# Tuning a nanobody against a DUF6538 domain

A lysine on a target loop sits among three acidic side chains of the starting nanobody. It marks a site of helices, strands and loops on a DUF6538 domain-containing protein from Aquitalea sp. LB_tupeE. All structures and binding effects here are computed, and none has been tested experimentally.

Target: MSKTAHVVRRGAVYYYRLRVPADLLEHYGKDEIIFSLKTKDAAEAKLKAADEGLRLQGEFSVLRQAMKANLVSGLTP

Starting nanobody: DVQLVESGGGLVQPGGSLRLSCAYSGSGSSLRDVDWYRQAPGKERELVAGIYIMRGLKADSTNYADSVKGRFTISRDSAKNTVYLQMNSLKPEDTAVYYCNAEFRKGSTFIEYWGQGTQVTVSS

Co-folded model of the target and the binder:
């Protein structure tokens, strides 16, 4: 059950934090995605984090589909 | 690349109004936020107002420096790729160069752009 997941507080400001999935590490070139949510309010941070999380999950899906298509294409003589 | 163009600055009497515009090129679909900063001679650049773009039907999130709350309003017209700063009840201490700063989402990171600034002068 995911709630406030990937939200961390650094001082007074909230940040989004997500470990990069292992299959996408080479694409991103880093093991963690972290950025400011530009808010000191926890409820606002939760809403912003949910929005950013959905965007990133959509990006992961597109990347994974592209990787699958290239693998199938490259293996088909 | 994105280009930011500020406009709407000028000379105005105390108590007057100006509307600054920050027009960005390219698609606005990846725009995360636009912030207005200002810098007066000999002073540090300070955040004036910001707008954070929420996706879907959710309203954008706005914030203001205490010194401008109730006088300045930030807004967005996505059809025109433009963010506005409506400045009312202007005071001599609002005199500064105003800069627009935009961040666009690119995958797991953000690309930041700055305008060249527009001068606002409130004559005392």
């Amino acid at each position: 059950m995911s709630k406030t997941a990937h939200v961390v507080r650094r001082g007074a400001v909230y940040y989004y934090r997500l470990r990069v999935p292992a299959d996408l590490l080479e694409h991103y070139g880093k093991d963690e995605i972290i950025f400011s949510l530009k808010t000191k309010d926890a409820a606002e941070a939760k809403l912003k984090a949910a929005d950013e999380g959905l965007r990133l999950q959509g990006e992961f899906s597109v990347l994974r589909q592209a990787m699958k298509a290239n693998l199938v294409s490259g293996l088909t003589p | 690349d994105v280009q930011l163009v500020e406009s709407g600055g000028g000379l105005v009497q105390p108590g007057g109004s100006l509307r600054l515009s920050c027009a960005y090129s390219g698609s606005g679909s990846s725009l995360r936020d636009v912030d207005w900063y200002r810098q007066a001679p000999g002073k540090e650049r300070e955040l004036v107002a910001g707008i954070y773009i929420m996706r879907g039907l959710k309203a954008d999130s706005t914030n203001y420096a205490d010194s401008v709350k109730g006088r300045f309003t930030i807004s967005r017209d996505s059809a025109k790729n433009t963010v506005y700063l409506q400045m009312n009840s202007l005071k001599p201490e609002d005199t500064a160069v105003y800069y627009c700063n935009a961040e666009f989402r690119k995958g797991s990171t953000f690309i930041e752009y700055w305008g060249q600034g527009t001068q606002v002068t409130v004559s005392s």

Numbering is sequential along each chain, without an antibody scheme. The lysine is target Lys38, and its binder partners are Asp33, Asp35 and Glu103. Each trial is compared with the parent sequence, the best design so far.

## Trial 1: Positions 52, 105 and 108

The binder gets tryptophan in place of Tyr52, glutamine in place of Arg105 and aspartate in place of Ser108. Tyr52 hydrogen-bonds to target Glu52, Arg105 forms a salt bridge with it, and Ser108 hydrogen-bonds to target Lys30.

The modelled interaction gets much weaker, with no reliable binding arrangement. Disturbing two partners of Glu52 may be costly, but no substitution can be singled out.

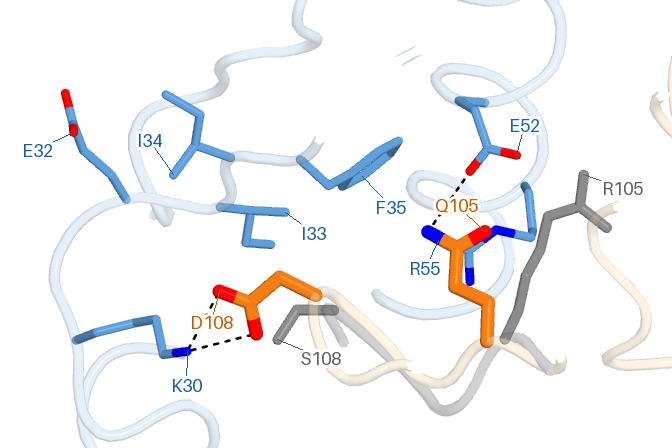
Aspartate at binder position 108 and glutamine at 105 near target Lys30, Glu52 and Arg55, with old side chains gray, new ones orange and target residues blue. These views use one predicted model apiece and draw its polar contacts as dashes; some don't hold up in repeat predictions, and the text doesn't count them.

## Trial 2: Positions 55, 58 and 107

Here the binder carries isoleucine in place of Arg55, proline in place of Lys58 and asparagine in place of Gly107. Arg55 forms a salt bridge with target Asp51, Lys58 grazes target Leu47, and the Gly107 backbone bonds to target Arg55.

The modelled interaction is about unchanged, so the parent stays. Binder Ile55 still lies against target Asp51 and Arg55, Asn107 reaches target Glu59, and Gly56 gains a backbone bond to Asp51. The lost salt bridge seems dispensable or compensated.

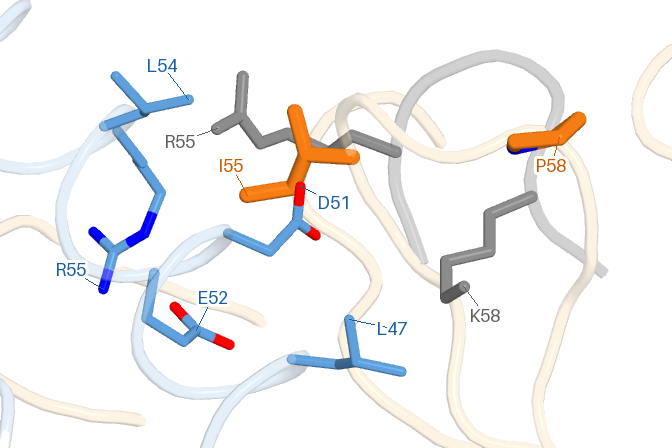
Isoleucine at binder position 55 and proline at 58, with target Leu47, Asp51 and Arg55.

## Trial 3: Positions 52, 58 and 110

This binder has glutamine in place of Tyr52, tryptophan in place of Lys58 and isoleucine in place of Phe110. Tyr52 rests on target Lys48, Lys58 skims target Leu47, and Phe110 meets target Phe35.

A much weaker modelled interaction follows, with no dependable placement. Removing two contacting rings could explain it, as could the bulky tryptophan.

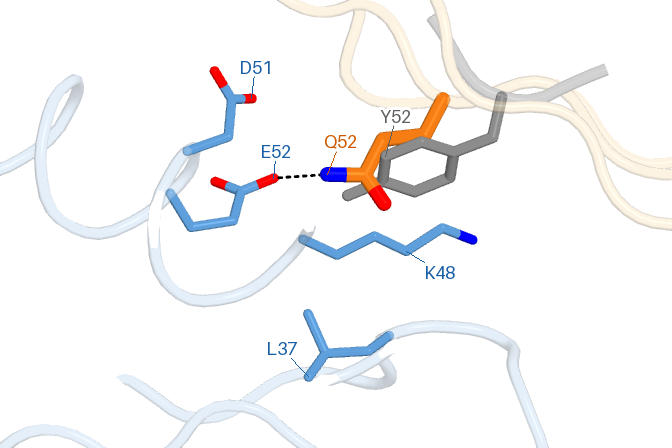
Glutamine at binder position 52, with target Leu37, Lys48 and Glu52.

## Trial 4: Positions 53, 56 and 110

The binder takes valine in place of Ile53, serine in place of Gly56 and methionine in place of Phe110. Only Phe110 has a steady contact, with target Phe35.

The modelled interaction gets stronger, and this becomes the parent sequence. Binder Ser56 hydrogen-bonds to target Asp51 through both backbone and side chain, Val53 brushes Asp51, and Met110 keeps the Phe35 contact. A hydroxyl suits a carboxylate, making serine a plausible contributor, though its effect is not isolated.

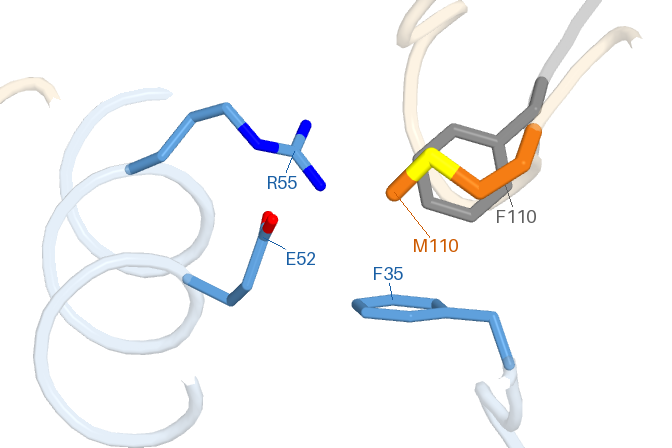
Methionine at binder position 110, with target Phe35, Glu52 and Arg55.

## Trial 5: Position 108

The substitution is tyrosine in place of Ser108, a CDR3 residue that touches target Tyr28 and Ile33 and hydrogen-bonds to Lys30.

The modelled interaction gets weaker. Tyrosine keeps both packing contacts but loses the hydrogen bond, so the extra bulk apparently buys nothing.

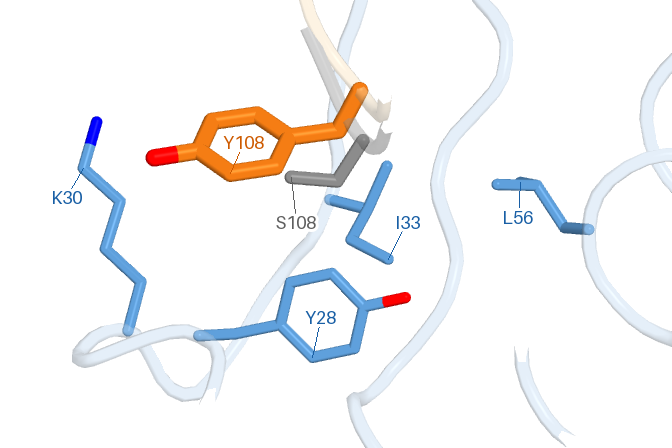
Tyrosine at binder position 108, with target Tyr28, Lys30 and Ile33.

## Trial 6: Positions 35, 108 and 110

The binder receives glutamine in place of Asp35, aspartate in place of Ser108 and glutamate in place of Met110. These residues contact target Lys38, Ile33 and Phe35, respectively.

Together they make the modelled interaction far weaker, leaving the binder's position uncertain. Removing a salt bridge and putting charges beside hydrophobic residues could both hurt.

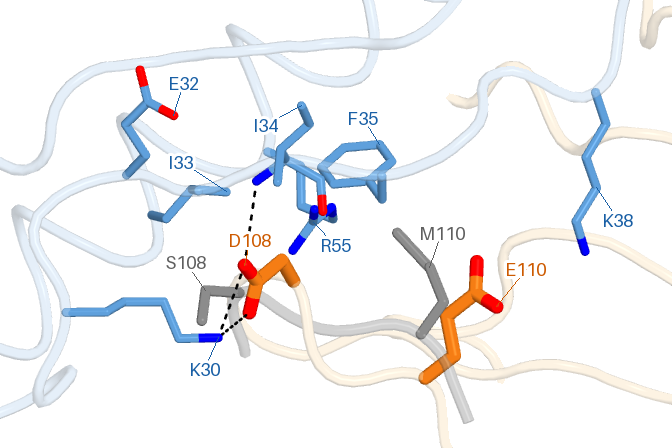
Aspartate at binder position 108 and glutamate at 110, with target Ile33, Phe35 and Lys38.

## Trial 7: Position 35

In CDR1 comes glutamate in place of Asp35, which forms a salt bridge with target Lys38.

The result is a weaker modelled interaction. Glutamate only grazes the lysine, and despite a few new contacts elsewhere, binder Tyr52 and Gly107 lose their hydrogen bonds. The charge is the same, so the extra methylene probably spoils the geometry.

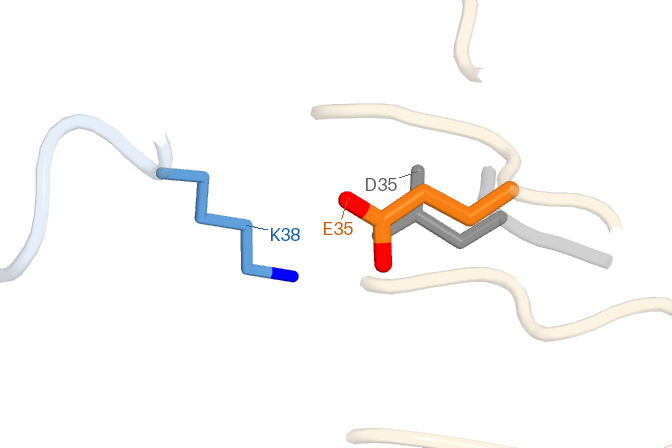
Glutamate at binder position 35, with target Lys38.

## Trial 8: Position 107

This trial puts proline in place of Gly107, whose backbone hydrogen-bonds to target Arg55.

The modelled interaction weakens. That bond disappears and proline just brushes target Glu59, although binder Ser108 gains a backbone bond to target Lys30. The rigid ring may restrict the loop's shape.

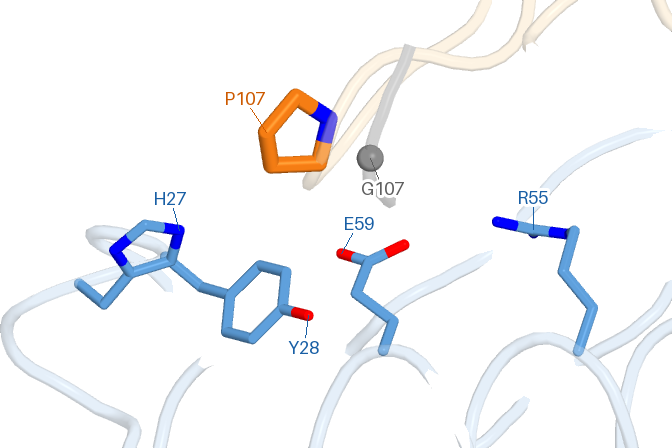
Proline at binder position 107, with target Tyr28, Arg55 and Glu59.

## Trial 9: Positions 33, 52 and 107

The binder has methionine in place of Asp33, threonine in place of Tyr52 and proline in place of Gly107. The originals bond to target Lys38, Glu52 and Arg55, respectively.

The modelled interaction gets much weaker, and no convincing complex emerges. Proline is already unfavorable alone, and losing a salt bridge and the tyrosine probably adds to the cost.

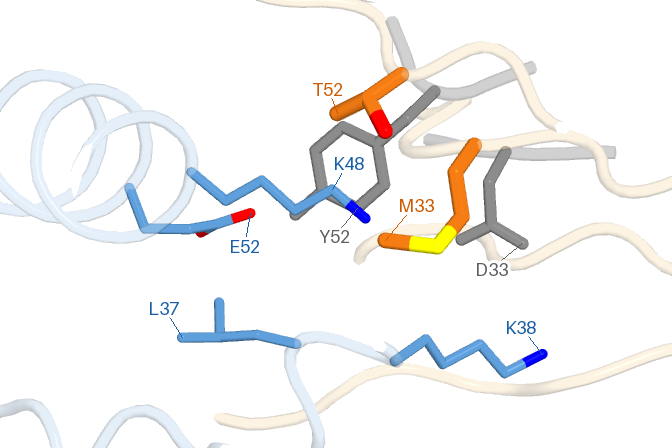
Threonine at binder position 52 and methionine at 33, with target Lys38, Lys48 and Glu52.

## Trial 10: Position 105

CDR3 gets tyrosine in place of Arg105. In the current parent, this arginine forms salt bridges with target Asp51 and Glu52 but sits against the like charge of target Arg55.

The modelled interaction gets stronger, and the tyrosine is carried forward. It hydrogen-bonds to Glu52 and lies against both Glu52 and Arg55. A neutral ring likely suits this mixed-charge helix because it packs without repulsion. The gain comes even though binder Gly107 loses its bond to Arg55 and Ser108 leaves target Tyr28.

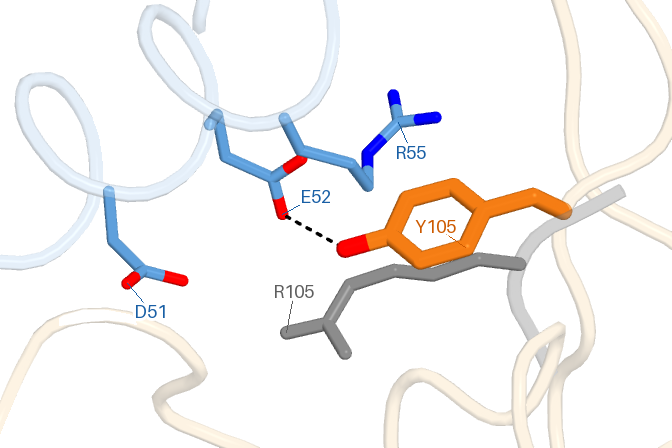
Tyrosine at binder position 105, with target Asp51, Glu52 and Arg55.

## Trial 11: Position 108

The new parent receives tyrosine in place of Ser108, which now packs only against target Ile33.

A weaker modelled interaction results, although the ring touches target Tyr28, Lys30 and Ile33. The two chains' Arg55 residues come close, which may add repulsion. Tyrosine's cost in both backgrounds suggests that a small residue fits better.

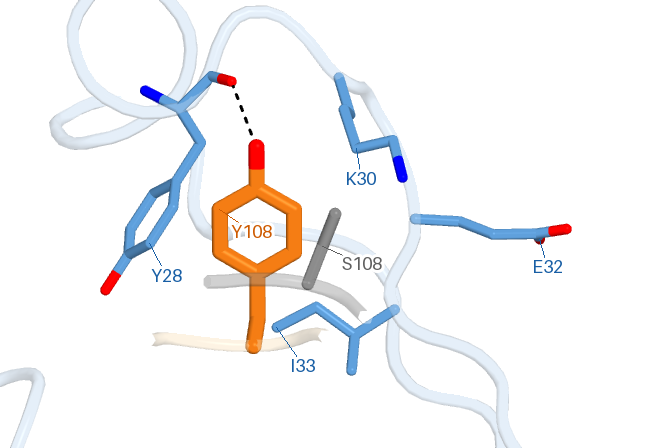
Tyrosine at binder position 108, with target Tyr28, Lys30, Glu32 and Ile33.

## Trial 12: Positions 54, 56 and 107

The binder takes glutamine in place of Met54, aspartate in place of Ser56 and glutamate in place of Gly107. Met54 lies against target Leu47, Lys48 and Asp51, Ser56 bonds to Asp51, and Gly107 skims target Tyr28 and Glu59.

The modelled interaction becomes far weaker, with no trustworthy arrangement. Both new acids would sit near target acids, so repulsion is plausible, as is lost hydrophobic packing.

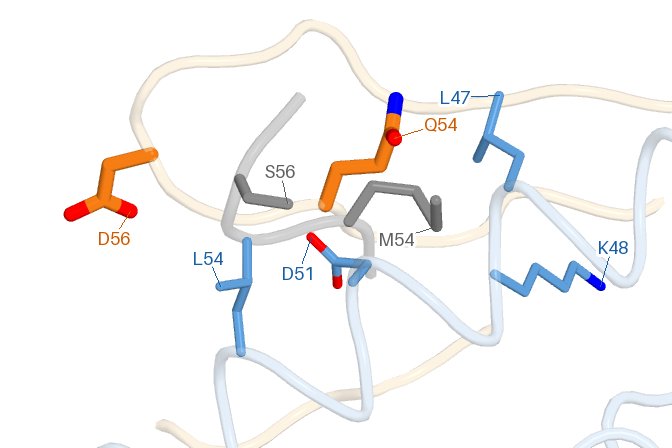
Glutamine at binder position 54 and aspartate at 56, with target Leu47, Lys48 and Asp51.

## Trial 13: Positions 32, 107 and 108

This binder carries phenylalanine in place of Arg32, phenylalanine in place of Gly107 and arginine in place of Ser108. Arg32 hydrogen-bonds to the backbone of target Ser36, while Gly107 and Ser108 lie by target Tyr28 and Ile33.

The modelled interaction weakens sharply, and the binder finds no clear position. Crowding in CDR3 and the loss of arginine's bond are both possible causes.

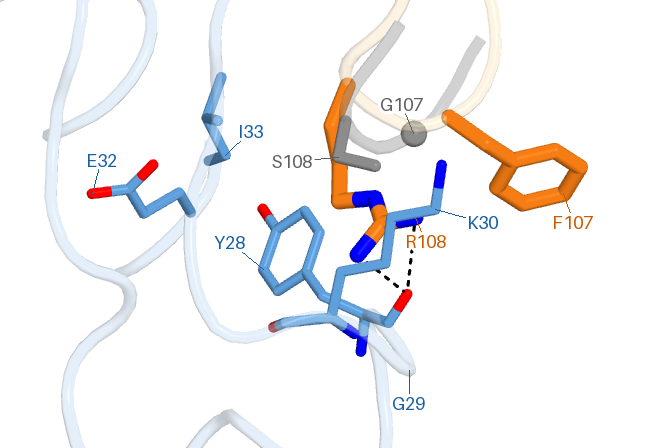
Arginine at binder position 108 and phenylalanine at 107, with target Tyr28, Lys30 and Ile33.

## Trial 14: Positions 55, 57 and 109

The binder gets tyrosine in place of Arg55, arginine in place of Leu57 and glycine in place of Thr109. Binder Arg55 rests on target Arg55 and bonds through its backbone to target Asp51. Leu57 grazes target Leu47 and Asp51, and Thr109 has no lasting contact.

The modelled interaction gets stronger, and all three enter the parent sequence. Tyr55 keeps the backbone bond and covers target Leu54 and Arg55, while Arg57 and Gly109 make only light contacts. Binder Ser108 gains a backbone-to-backbone bond with target Ile34, and Arg32 a salt bridge with target Glu52. Ring packing and a more flexible CDR3 may both contribute.

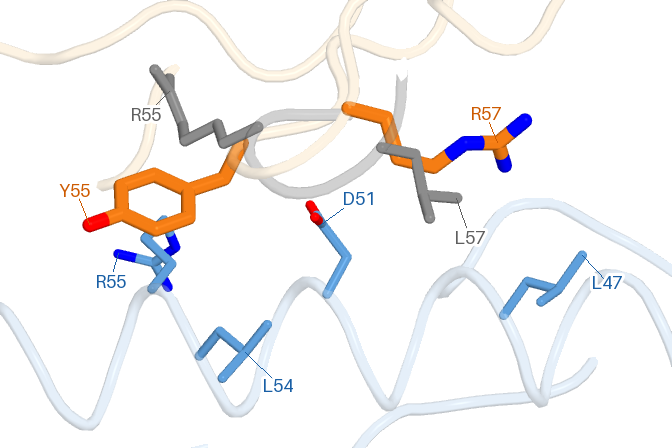
Tyrosine at binder position 55 and arginine at 57, with target Asp51, Leu54 and Arg55.

## Trial 15: Positions 53, 54 and 107

Here the binder has isoleucine in place of Val53, leucine in place of Met54 and threonine in place of Gly107. Val53 brushes target Asp51, Met54 lies against target Lys48 and Asp51, and Gly107 skims target Tyr28 and Glu59.

The modelled interaction holds about level, and the parent stays. Leu54 adds target Leu47, and Thr107 meets target His27 and Tyr28. Meanwhile, binder Tyr55 leaves target Leu54 and Ser108 leaves target Ile33, so gains and losses may cancel.

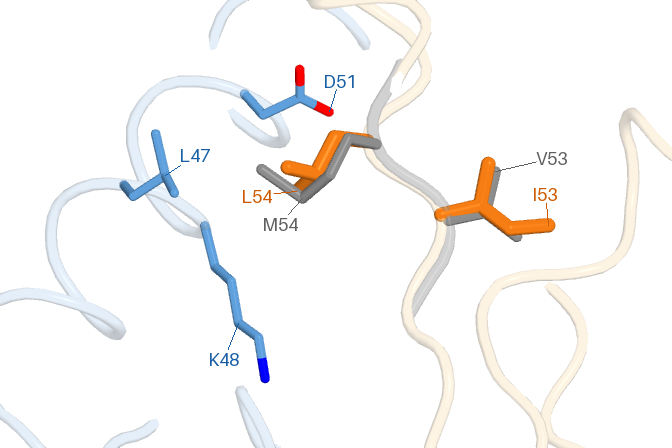
Leucine at binder position 54 and isoleucine at 53, with target Leu47, Lys48 and Asp51.

## Trial 16: Position 107

The only substitution is threonine in place of Gly107, which lightly touches target Tyr28 and Glu59.

The modelled interaction gets weaker. Threonine again meets target His27 and Tyr28, but binder Ser108 loses its contacts with target Ile33 and Ile34, and Arg32 loses its salt bridge. The branched side chain may displace the loop, a cost that trial 15's other substitutions seem to offset.

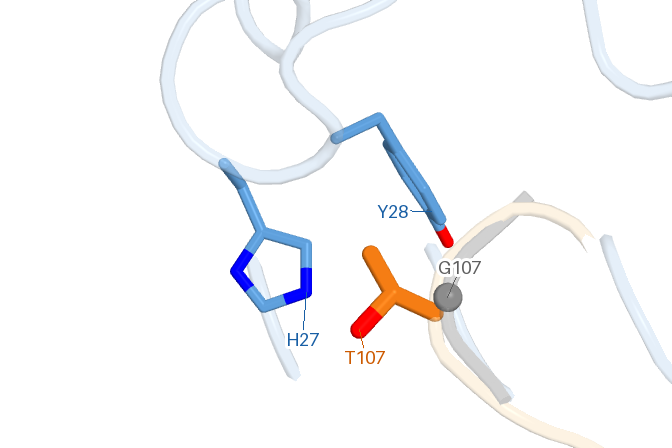
Threonine at binder position 107, with target His27 and Tyr28.

## What this target wants

The best design comes from trial 14 and combines Val53, Tyr55, Ser56, Arg57, Tyr105, Gly109 and Met110. Its modelled interaction is much stronger than the starting nanobody's, with a confidently predicted interface.

Final nanobody: DVQLVESGGGLVQPGGSLRLSCAYSGSGSSLRDVDWYRQAPGKERELVAGIYVMYSRKADSTNYADSVKGRFTISRDSAKNTVYLQMNSLKPEDTAVYYCNAEFYKGSGMIEYWGQGTQVTVSS

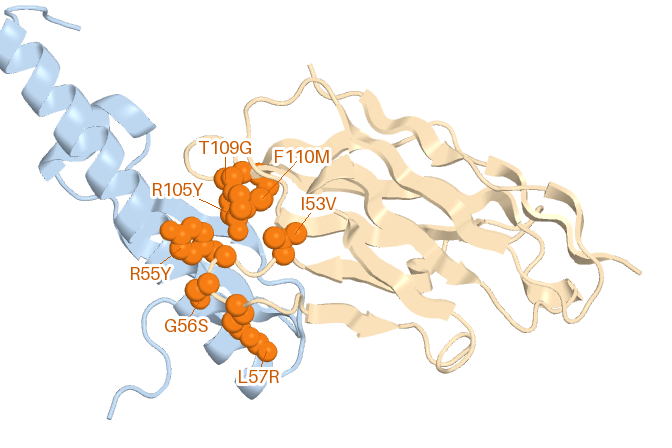
The final complex, with the target pale blue, the binder pale orange and side chains that differ from the start as orange spheres.

The predictions favor keeping binder Asp33, Asp35 and Glu103 around target Lys38, with the shorter acid at 35. Along the target helix, they favor neutral rings: Tyr52 and Tyr105 hydrogen-bonding to Glu52, and Tyr55 covering Leu54 and Arg55. Of these, only Tyr105's benefit is shown in isolation.

The favored design also offers a hydroxyl at binder position 56 for target Asp51, and hydrophobic side chains at 54 and 110 for target Lys48 and Phe35. Binder Arg32 bonds to target Ser36 and Glu52, and framework Ser61 to target Glu44.

In CDR3, the predictions favor small residues at 107 to 109, where the backbone meets target Ile34. They disfavor proline or threonine alone at 107 and tyrosine at 108. Replacing binder Tyr52, or adding acids at 56, 107, 108 or 110, also looks risky, though that evidence comes only from combined substitutions.